The target was a type II toxin-antitoxin system PemK/MazF family toxin.

Target sequence: MRRGEVWDYRSISRTRRVLVVSAEALNTAGVPIIVDVTDIEPGSPALLLLAVGLGTELGGWARCRSISTGDPARFETLVGRASVEAMEQVDMALSAALSL

Starting nanobody, numbered sequentially along its chain: QVQLVESGGGLVQPGGSLRLSCAASGFSFSGNYRVTMGWFRQAPGQGLEAVAAIIVNDGDTYYADSVKGRFTISRDNSKNTLYLQMNSLRAEDTAVYYCAAAVRRYSEPYYQMSYWGQGTLVTVSS

Modelled complex:
């Protein structure tokens, strides 16, 4: 997996969609960092400013507040890749979510 | 081209007031757009903090706990301008304040563009 890729990811009880946000050094080392992708619009103004729309093809919104470590064995299907513009927005949203 | 231009920053004593403005161009606060706008701030050596936000279309608001009761976010749709009224200012409110916008068409709900201003400095010093 590479930064900007959107995958179907098998959690313990369900499949969910994730966006890879980690640097390639982490991805190559098998310790990717991911955020959730959801079709549910964020429910508040602050959350809307921190969400990044990825388009219908990629499954909706990157929830940049929902950060976790991915297990490489659970990445099942590559769905596509977020645009350069979307990843720039993800960078800003992550910075704001983490108070960087 | 979309632009967000902040103004109204400056030096003020504790307990004072300032009003920040963010003039938006390149999109409309009306019509086919769903627009969310807000203010973030960054103190020297600190990370970004969300201060206040508003969904322009329906008026729903958010305030950080640290500013509730002191700050008021508002907008003037006829001027495409967002405001932050800051009252009872404290030294810890010293920061660069950034205007931000999330803009999408209702017909394309998953395609949202984000824009950020260049910031305006607020200094609260006794």
């Amino acid at each position: 997996m590479r930064r900007g890729e959107v995958w179907d990811y098998r959690s313990i009880s369900r499949t969910r969609r994730v966006l890879v946000v980690s640097a390639e050094a982490l991805n190559t080392a098998g310790v990717p960092i991911i955020v959730d992708v959801t079709d549910i619009e964020p429910g508040s103004p602050a959350l809307l400013l921190l969400a990044v729309g990825l388009g219908t093809e990629l499954g909706g919104w990157a929830r940049c507040r929902s950060i976790s470590t991915g297990d490489p064995a659970r990445f099942e299907t590559l769905v596509g890749r977020a645009s350069v513009e979307a990843m720039e927005q993800v960078d800003m949203a992550l910075s704001a979510a983490l108070s960087l | 081209q979309v632009q967000l231009v902040e103004s109204g920053g400056g030096l003020v004593q504790p307990g004072g007031s300032l009003r920040l403005s963010c003039a938006a161009s390149g999109f409309s606060f009306s019509g086919n757009y769903r627009v969310t706008m807000g203010w973030f701030r960054q103190a020297p050596g600190q990370g970004l903090e969300a201060v206040a936000a508003i969904i322009v279309n329906d008026g729903d608001t958010y305030y950080a706990d640290s500013v509730k009761g002191r700050f008021t976010i508002s907008r003037d749709n006829s001027k495409n301008t967002l405001y932050l009224q800051m009252n009872s200012l404290r030294a810890e409110d010293t920061a660069v304040y950034y205007c931000a916008a999330a803009v999408r068409r209702y017909s394309e709900p998953y395609y949202q563009m984000s824009y950020w201003g260049q910031g305006t400095l607020v200094t609260v010093s006794s």

All structures and changes in binding described here were computed predictions, and none was confirmed by measurement.

## Round 1: positions 36, 37 and 38

Three CDR1 mutations, T to Y at position 36, M to F at position 37 and G to L at position 38, together caused a large predicted loss. T36 had rested against the target's P45, L48 and L49, while its two neighbours only grazed L49. The variant could not be placed reliably on the target. Crowding was a plausible cause, but no single mutation could be blamed.

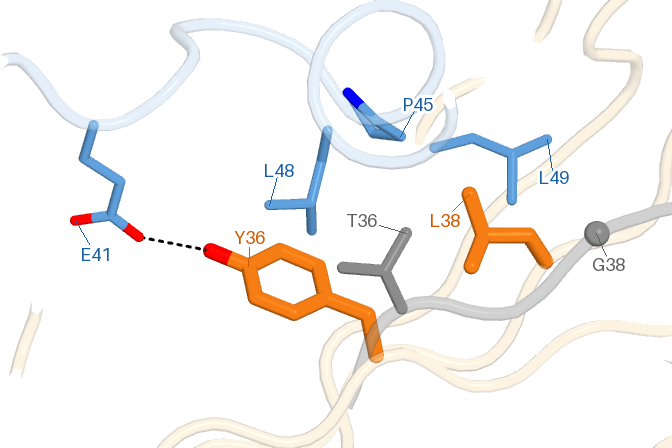
T to Y at position 36 and G to L at position 38, old side chains gray and new ones orange, with target E41, P45, L48 and L49 in blue. Here and below, any dashes link polar atoms that lie close in one sampled model; the text goes by what most predictions agree on, which may be fewer bonds.

## Round 2: position 62

Y to I at position 62, in CDR2, made a poorer predicted binder than the starting design. The tyrosine had lain against target P45 and A46. The new binding arrangement was uncertain, but a branched side chain may have covered this surface less well than a flat ring.

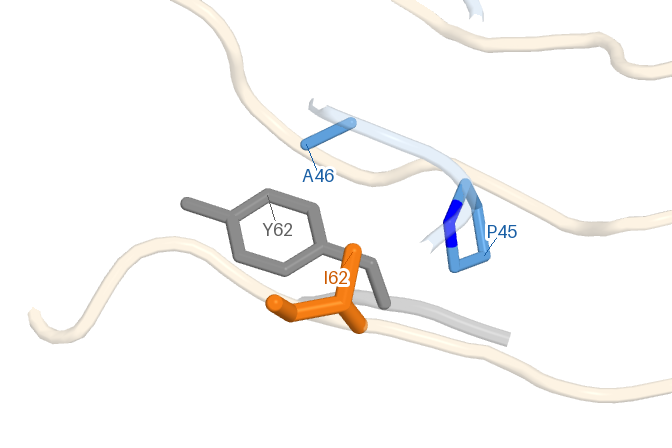
Y to I at position 62, with target P45 and A46.

## Round 3: position 110

In CDR3, Y to I at position 110 was predicted to diminish binding. Y110 had touched target D39, G55, T56, G60 and W61, and its backbone had hydrogen-bonded to those of L54 and G55. No dependable model of the complex emerged. Isoleucine, which branches close to the main chain, may have disturbed that pairing.

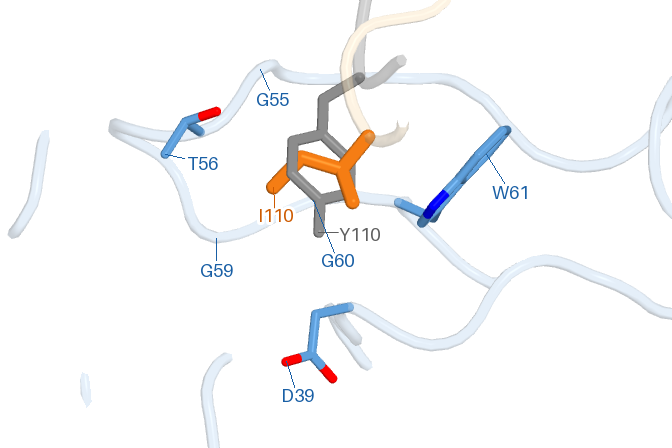
Y to I at position 110, with target D39, G55, T56, G59, G60 and W61.

## Round 4: position 100

A to V at position 100, in CDR3, brought a predicted gain and was kept. Like alanine, valine only brushed target L49. Elsewhere, the binder's L48 gained a backbone hydrogen bond with target L100, and its M113 met target Q89. The benefit may therefore have come from a subtle change in how the nanobody sat.

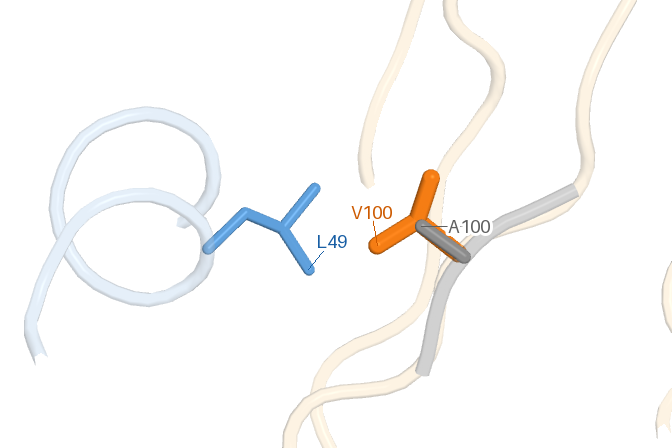
A to V at position 100, beside target L49.

## Round 5: position 113

M to N at position 113 gave a better predicted binder, which became the best design so far. The CDR3 methionine had leaned on target E85 and Q89, whereas asparagine hydrogen-bonded to Q89. A polar side chain probably suited this polar stretch of helix better than a greasy one.

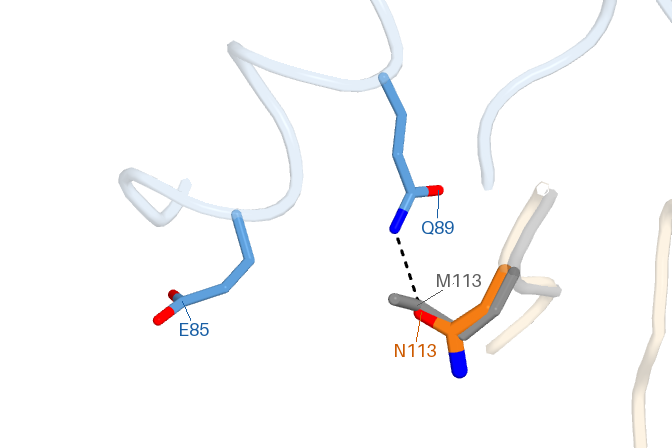
M to N at position 113, with target E85 and Q89.

## Round 6: position 114

S to N at position 114 left predicted binding about the same and was not adopted. The backbone hydrogen bond to target Q89 persisted, and asparagine added a bond to the backbone of target A51. However, the binder's V100 lost contact with target L49, perhaps cancelling the benefit.

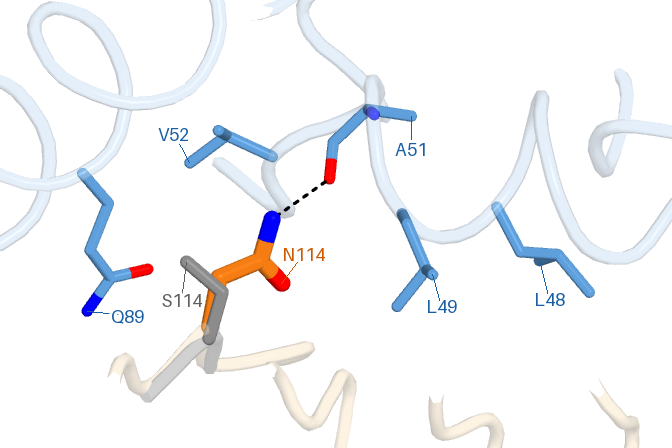
S to N at position 114, with target L48, L49, A51, V52 and Q89.

## Round 7: position 36

A predicted loss followed T to M at position 36. Methionine still touched target L48 and L49 but gave up P45, and the binder's Y111 lost its hydrogen bond to the backbone of target T56. Compact threonine apparently fitted this hydrophobic patch better than a longer chain did.

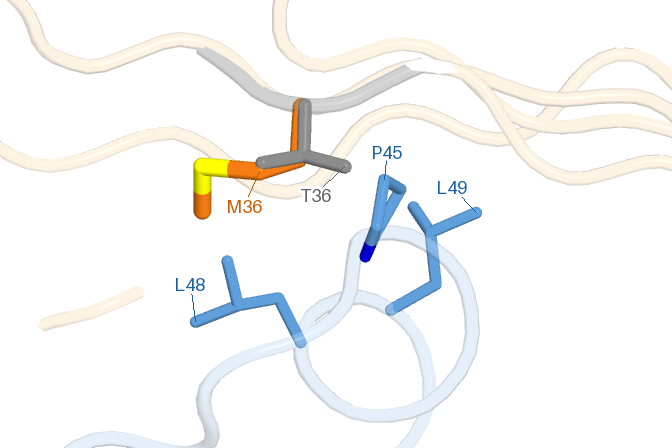
T to M at position 36, with target P45, L48 and L49.

## Round 8: position 100

V to W at position 100 was predicted to diminish binding sharply. Valine had sat against target L49 in the best design so far, and the tryptophan variant found no convincing placement. A site that accommodated alanine and valine probably lacked room for an indole ring.

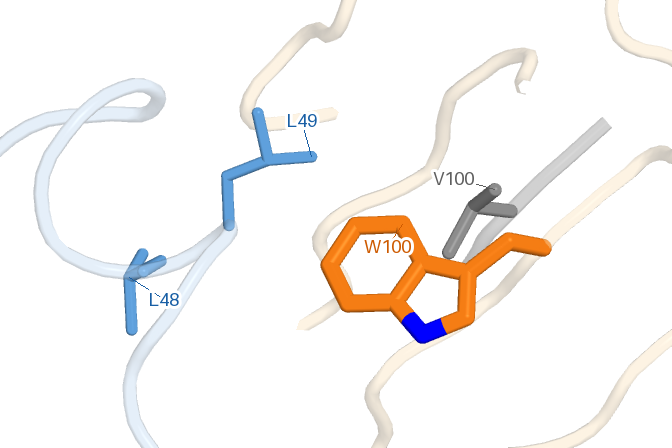
V to W at position 100, with target L48 and L49.

## Round 9: position 109

With P to W at position 109, in CDR3, the nanobody was a poorer predicted binder. Proline had scarcely reached target W61, while tryptophan lay against target E41. The contacts alone did not explain the loss, though proline's rigidity may have helped shape the loop.

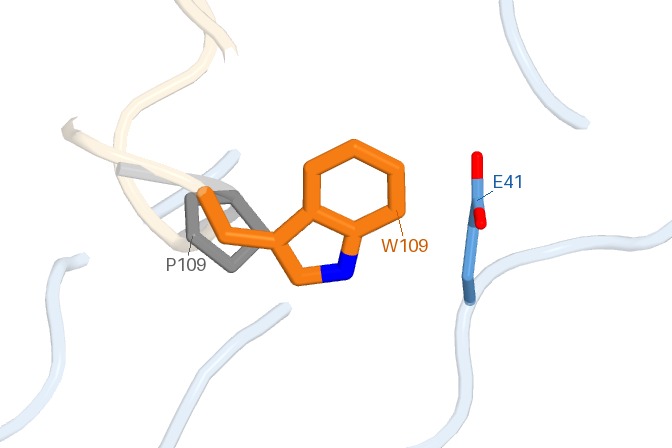
P to W at position 109, beside target E41.

## Round 10: position 104

R to E at position 104, also in CDR3, produced a predicted loss. Arginine's salt bridge with target E41 gave way to a glancing contact with target W61, and the binder's V100 parted from target L49. The reversal probably replaced attraction to E41 with repulsion.

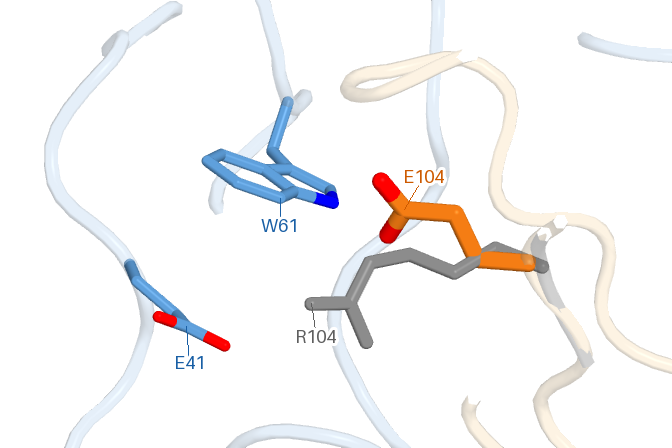
R to E at position 104, with target E41 and W61.

## Round 11: position 114

S to Y at position 114 made a much poorer predicted binder. In place of serine's backbone bond to target Q89, tyrosine hydrogen-bonded to the backbone of target L48 and A51 and pressed against L49, A51, V52 and Q89. Meanwhile, the binder's V100 and A102 left target L49, and its L48 lost the backbone bond with target L100. The bulky ring seemed to win local contacts by displacing other parts of the interface.

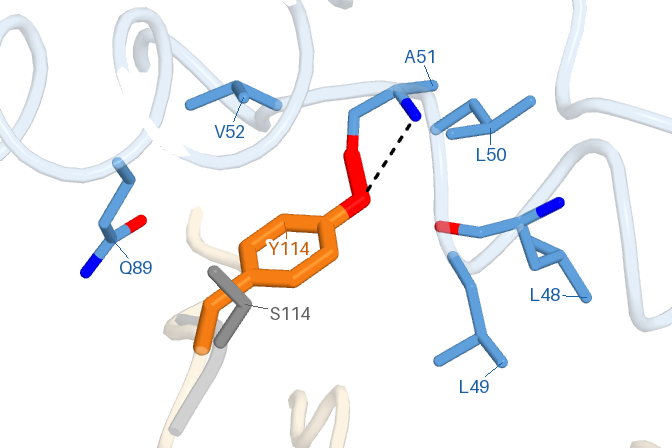
S to Y at position 114, with target L48, L49, L50, A51, V52 and Q89.

## Round 12: positions 110, 113 and 114

Y to G at position 110, N to K at position 113 and S to N at position 114 were together predicted to boost binding, and all were carried forward. Glycine shed tyrosine's side-chain contacts but preserved the backbone pairing with target L54 and G55. K113 traded the hydrogen bond to target Q89 for a salt bridge with E85, and N114 again reached the backbone of target A51.

Nearby, the binder's Y111 settled against target T56 and its Q112 hydrogen-bonded to target W61. Its Y62 lost contact with target P45, as did V100 and A102 with target L49. This round alone could not apportion the credit.

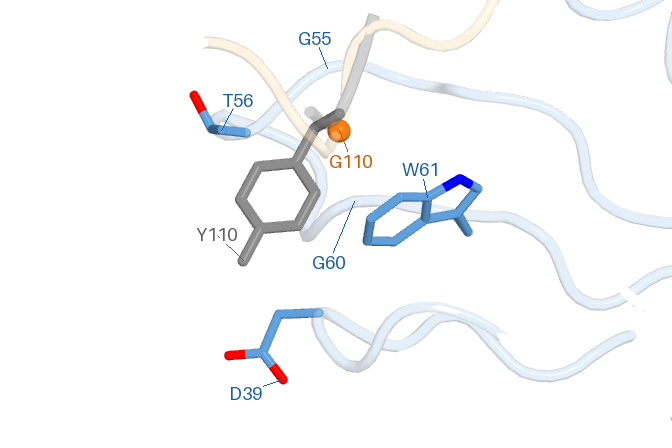
Y to G at position 110, with target D39, G55, T56, G60 and W61.

## Round 13: position 113

Reverting K to N at position 113 was a predicted loss against the new best design so far. The salt bridge with target E85 became a hydrogen bond to Q89 again. The binder's Y62 regained target P45, and its Y111 shifted from target T56 to L54. This isolated a contribution from lysine, most likely its positive charge facing E85.

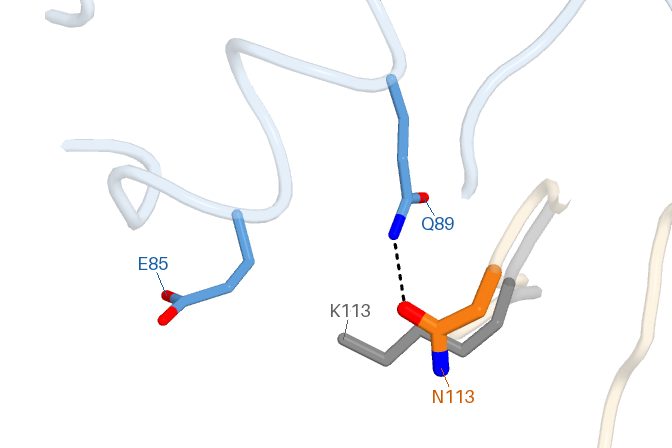
K to N at position 113, with target E85 and Q89.

## Round 14: positions 34, 55 and 104

Combining R to P at position 34, I to V at position 55 and R to I at position 104 was predicted to diminish binding greatly. Both arginines had formed salt bridges with target E41, but P34 made no lasting contact and I104 only skimmed E41 and W61. In CDR2, the shorter V55 kept target P45 but lost L48.

Elsewhere, CDR3 gained contacts with target L48 and L49, while the binder lost contacts with target T56, A96 and L100. Removing the charges around E41 probably mattered, although the mutations were not tested separately.

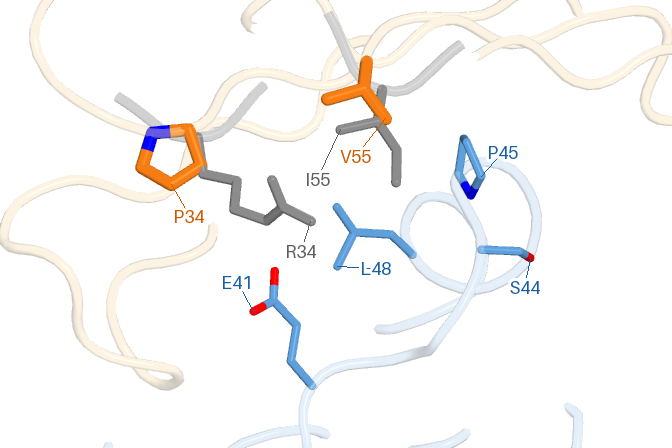
I to V at position 55 and R to P at position 34, with target E41, S44, P45 and L48.

## Round 15: position 32

N to D at position 32, in CDR1, made no appreciable difference to predicted binding and was not kept. Neither residue touched the target consistently, so the added charge presumably lay too far away to matter.

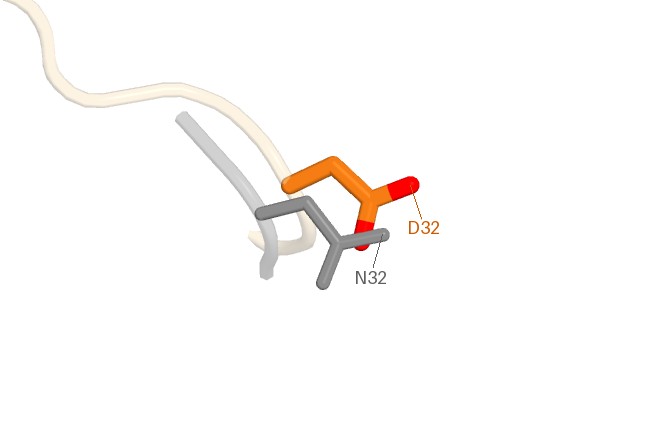
N to D at position 32, with no target residue near enough to draw.

## Round 16: position 62

Predicted binding was essentially unchanged by Y to F at position 62, and tyrosine stayed. Both rings rested on target A46, though the variant lost the backbone bond between the binder's G110 and target L54. Taken with the isoleucine result, this suggested that the ring mattered more than its hydroxyl.

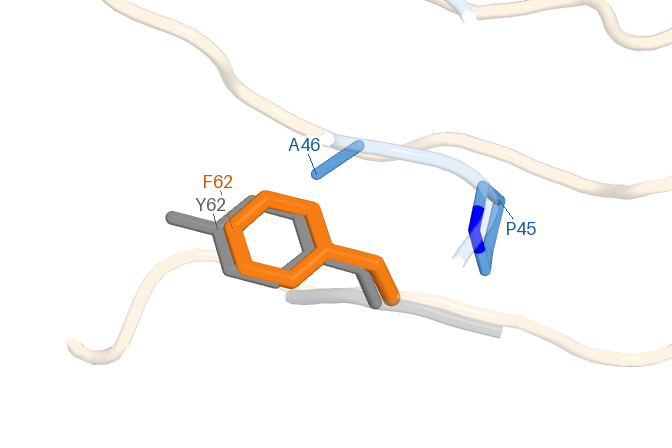
Y to F at position 62, with target P45 and A46.

## What the predictions favored

The best design overall came from round 12 and was a far better predicted binder than the start, with moderate confidence in its modelled interface. It carried A to V at position 100, Y to G at position 110, M to K at position 113 and S to N at position 114.

Final sequence: QVQLVESGGGLVQPGGSLRLSCAASGFSFSGNYRVTMGWFRQAPGQGLEAVAAIIVNDGDTYYADSVKGRFTISRDNSKNTLYLQMNSLRAEDTAVYYCVAAVRRYSEPGYQKNYWGQGTLVTVSS

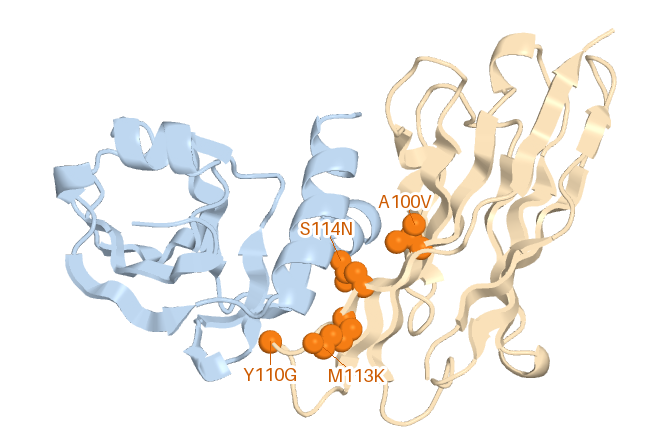
The final complex, with the target pale blue, the binder pale orange and the side chains that differ from the start as orange spheres.

The predictions favored positive charges opposite the target's glutamates: R34 and R104 at E41, and K113 at E85. Around the target's hydrophobic P45, A46, L48 and L49, they favored compact residues at binder positions 36 and 100 and an aromatic ring at 62, with A53 and I55 alongside. The framework's F40, L48 and W116, never varied, covered the region around target A96.

CDR3 also recognized the target's main chain, with G110 bonding to L54 and G55, Q112 to L48, A51 and G53, and N114 to A51. Position 110 accepted tyrosine or, alongside other mutations, glycine, and position 114 suited a small polar residue.

The predictions disfavored bulk at binder positions 36, 100 and 114, isoleucine at 62 or 110, tryptophan at 109, and a negative charge at 104. Extra local contacts did not help when they came at the expense of the rest of the modelled interface.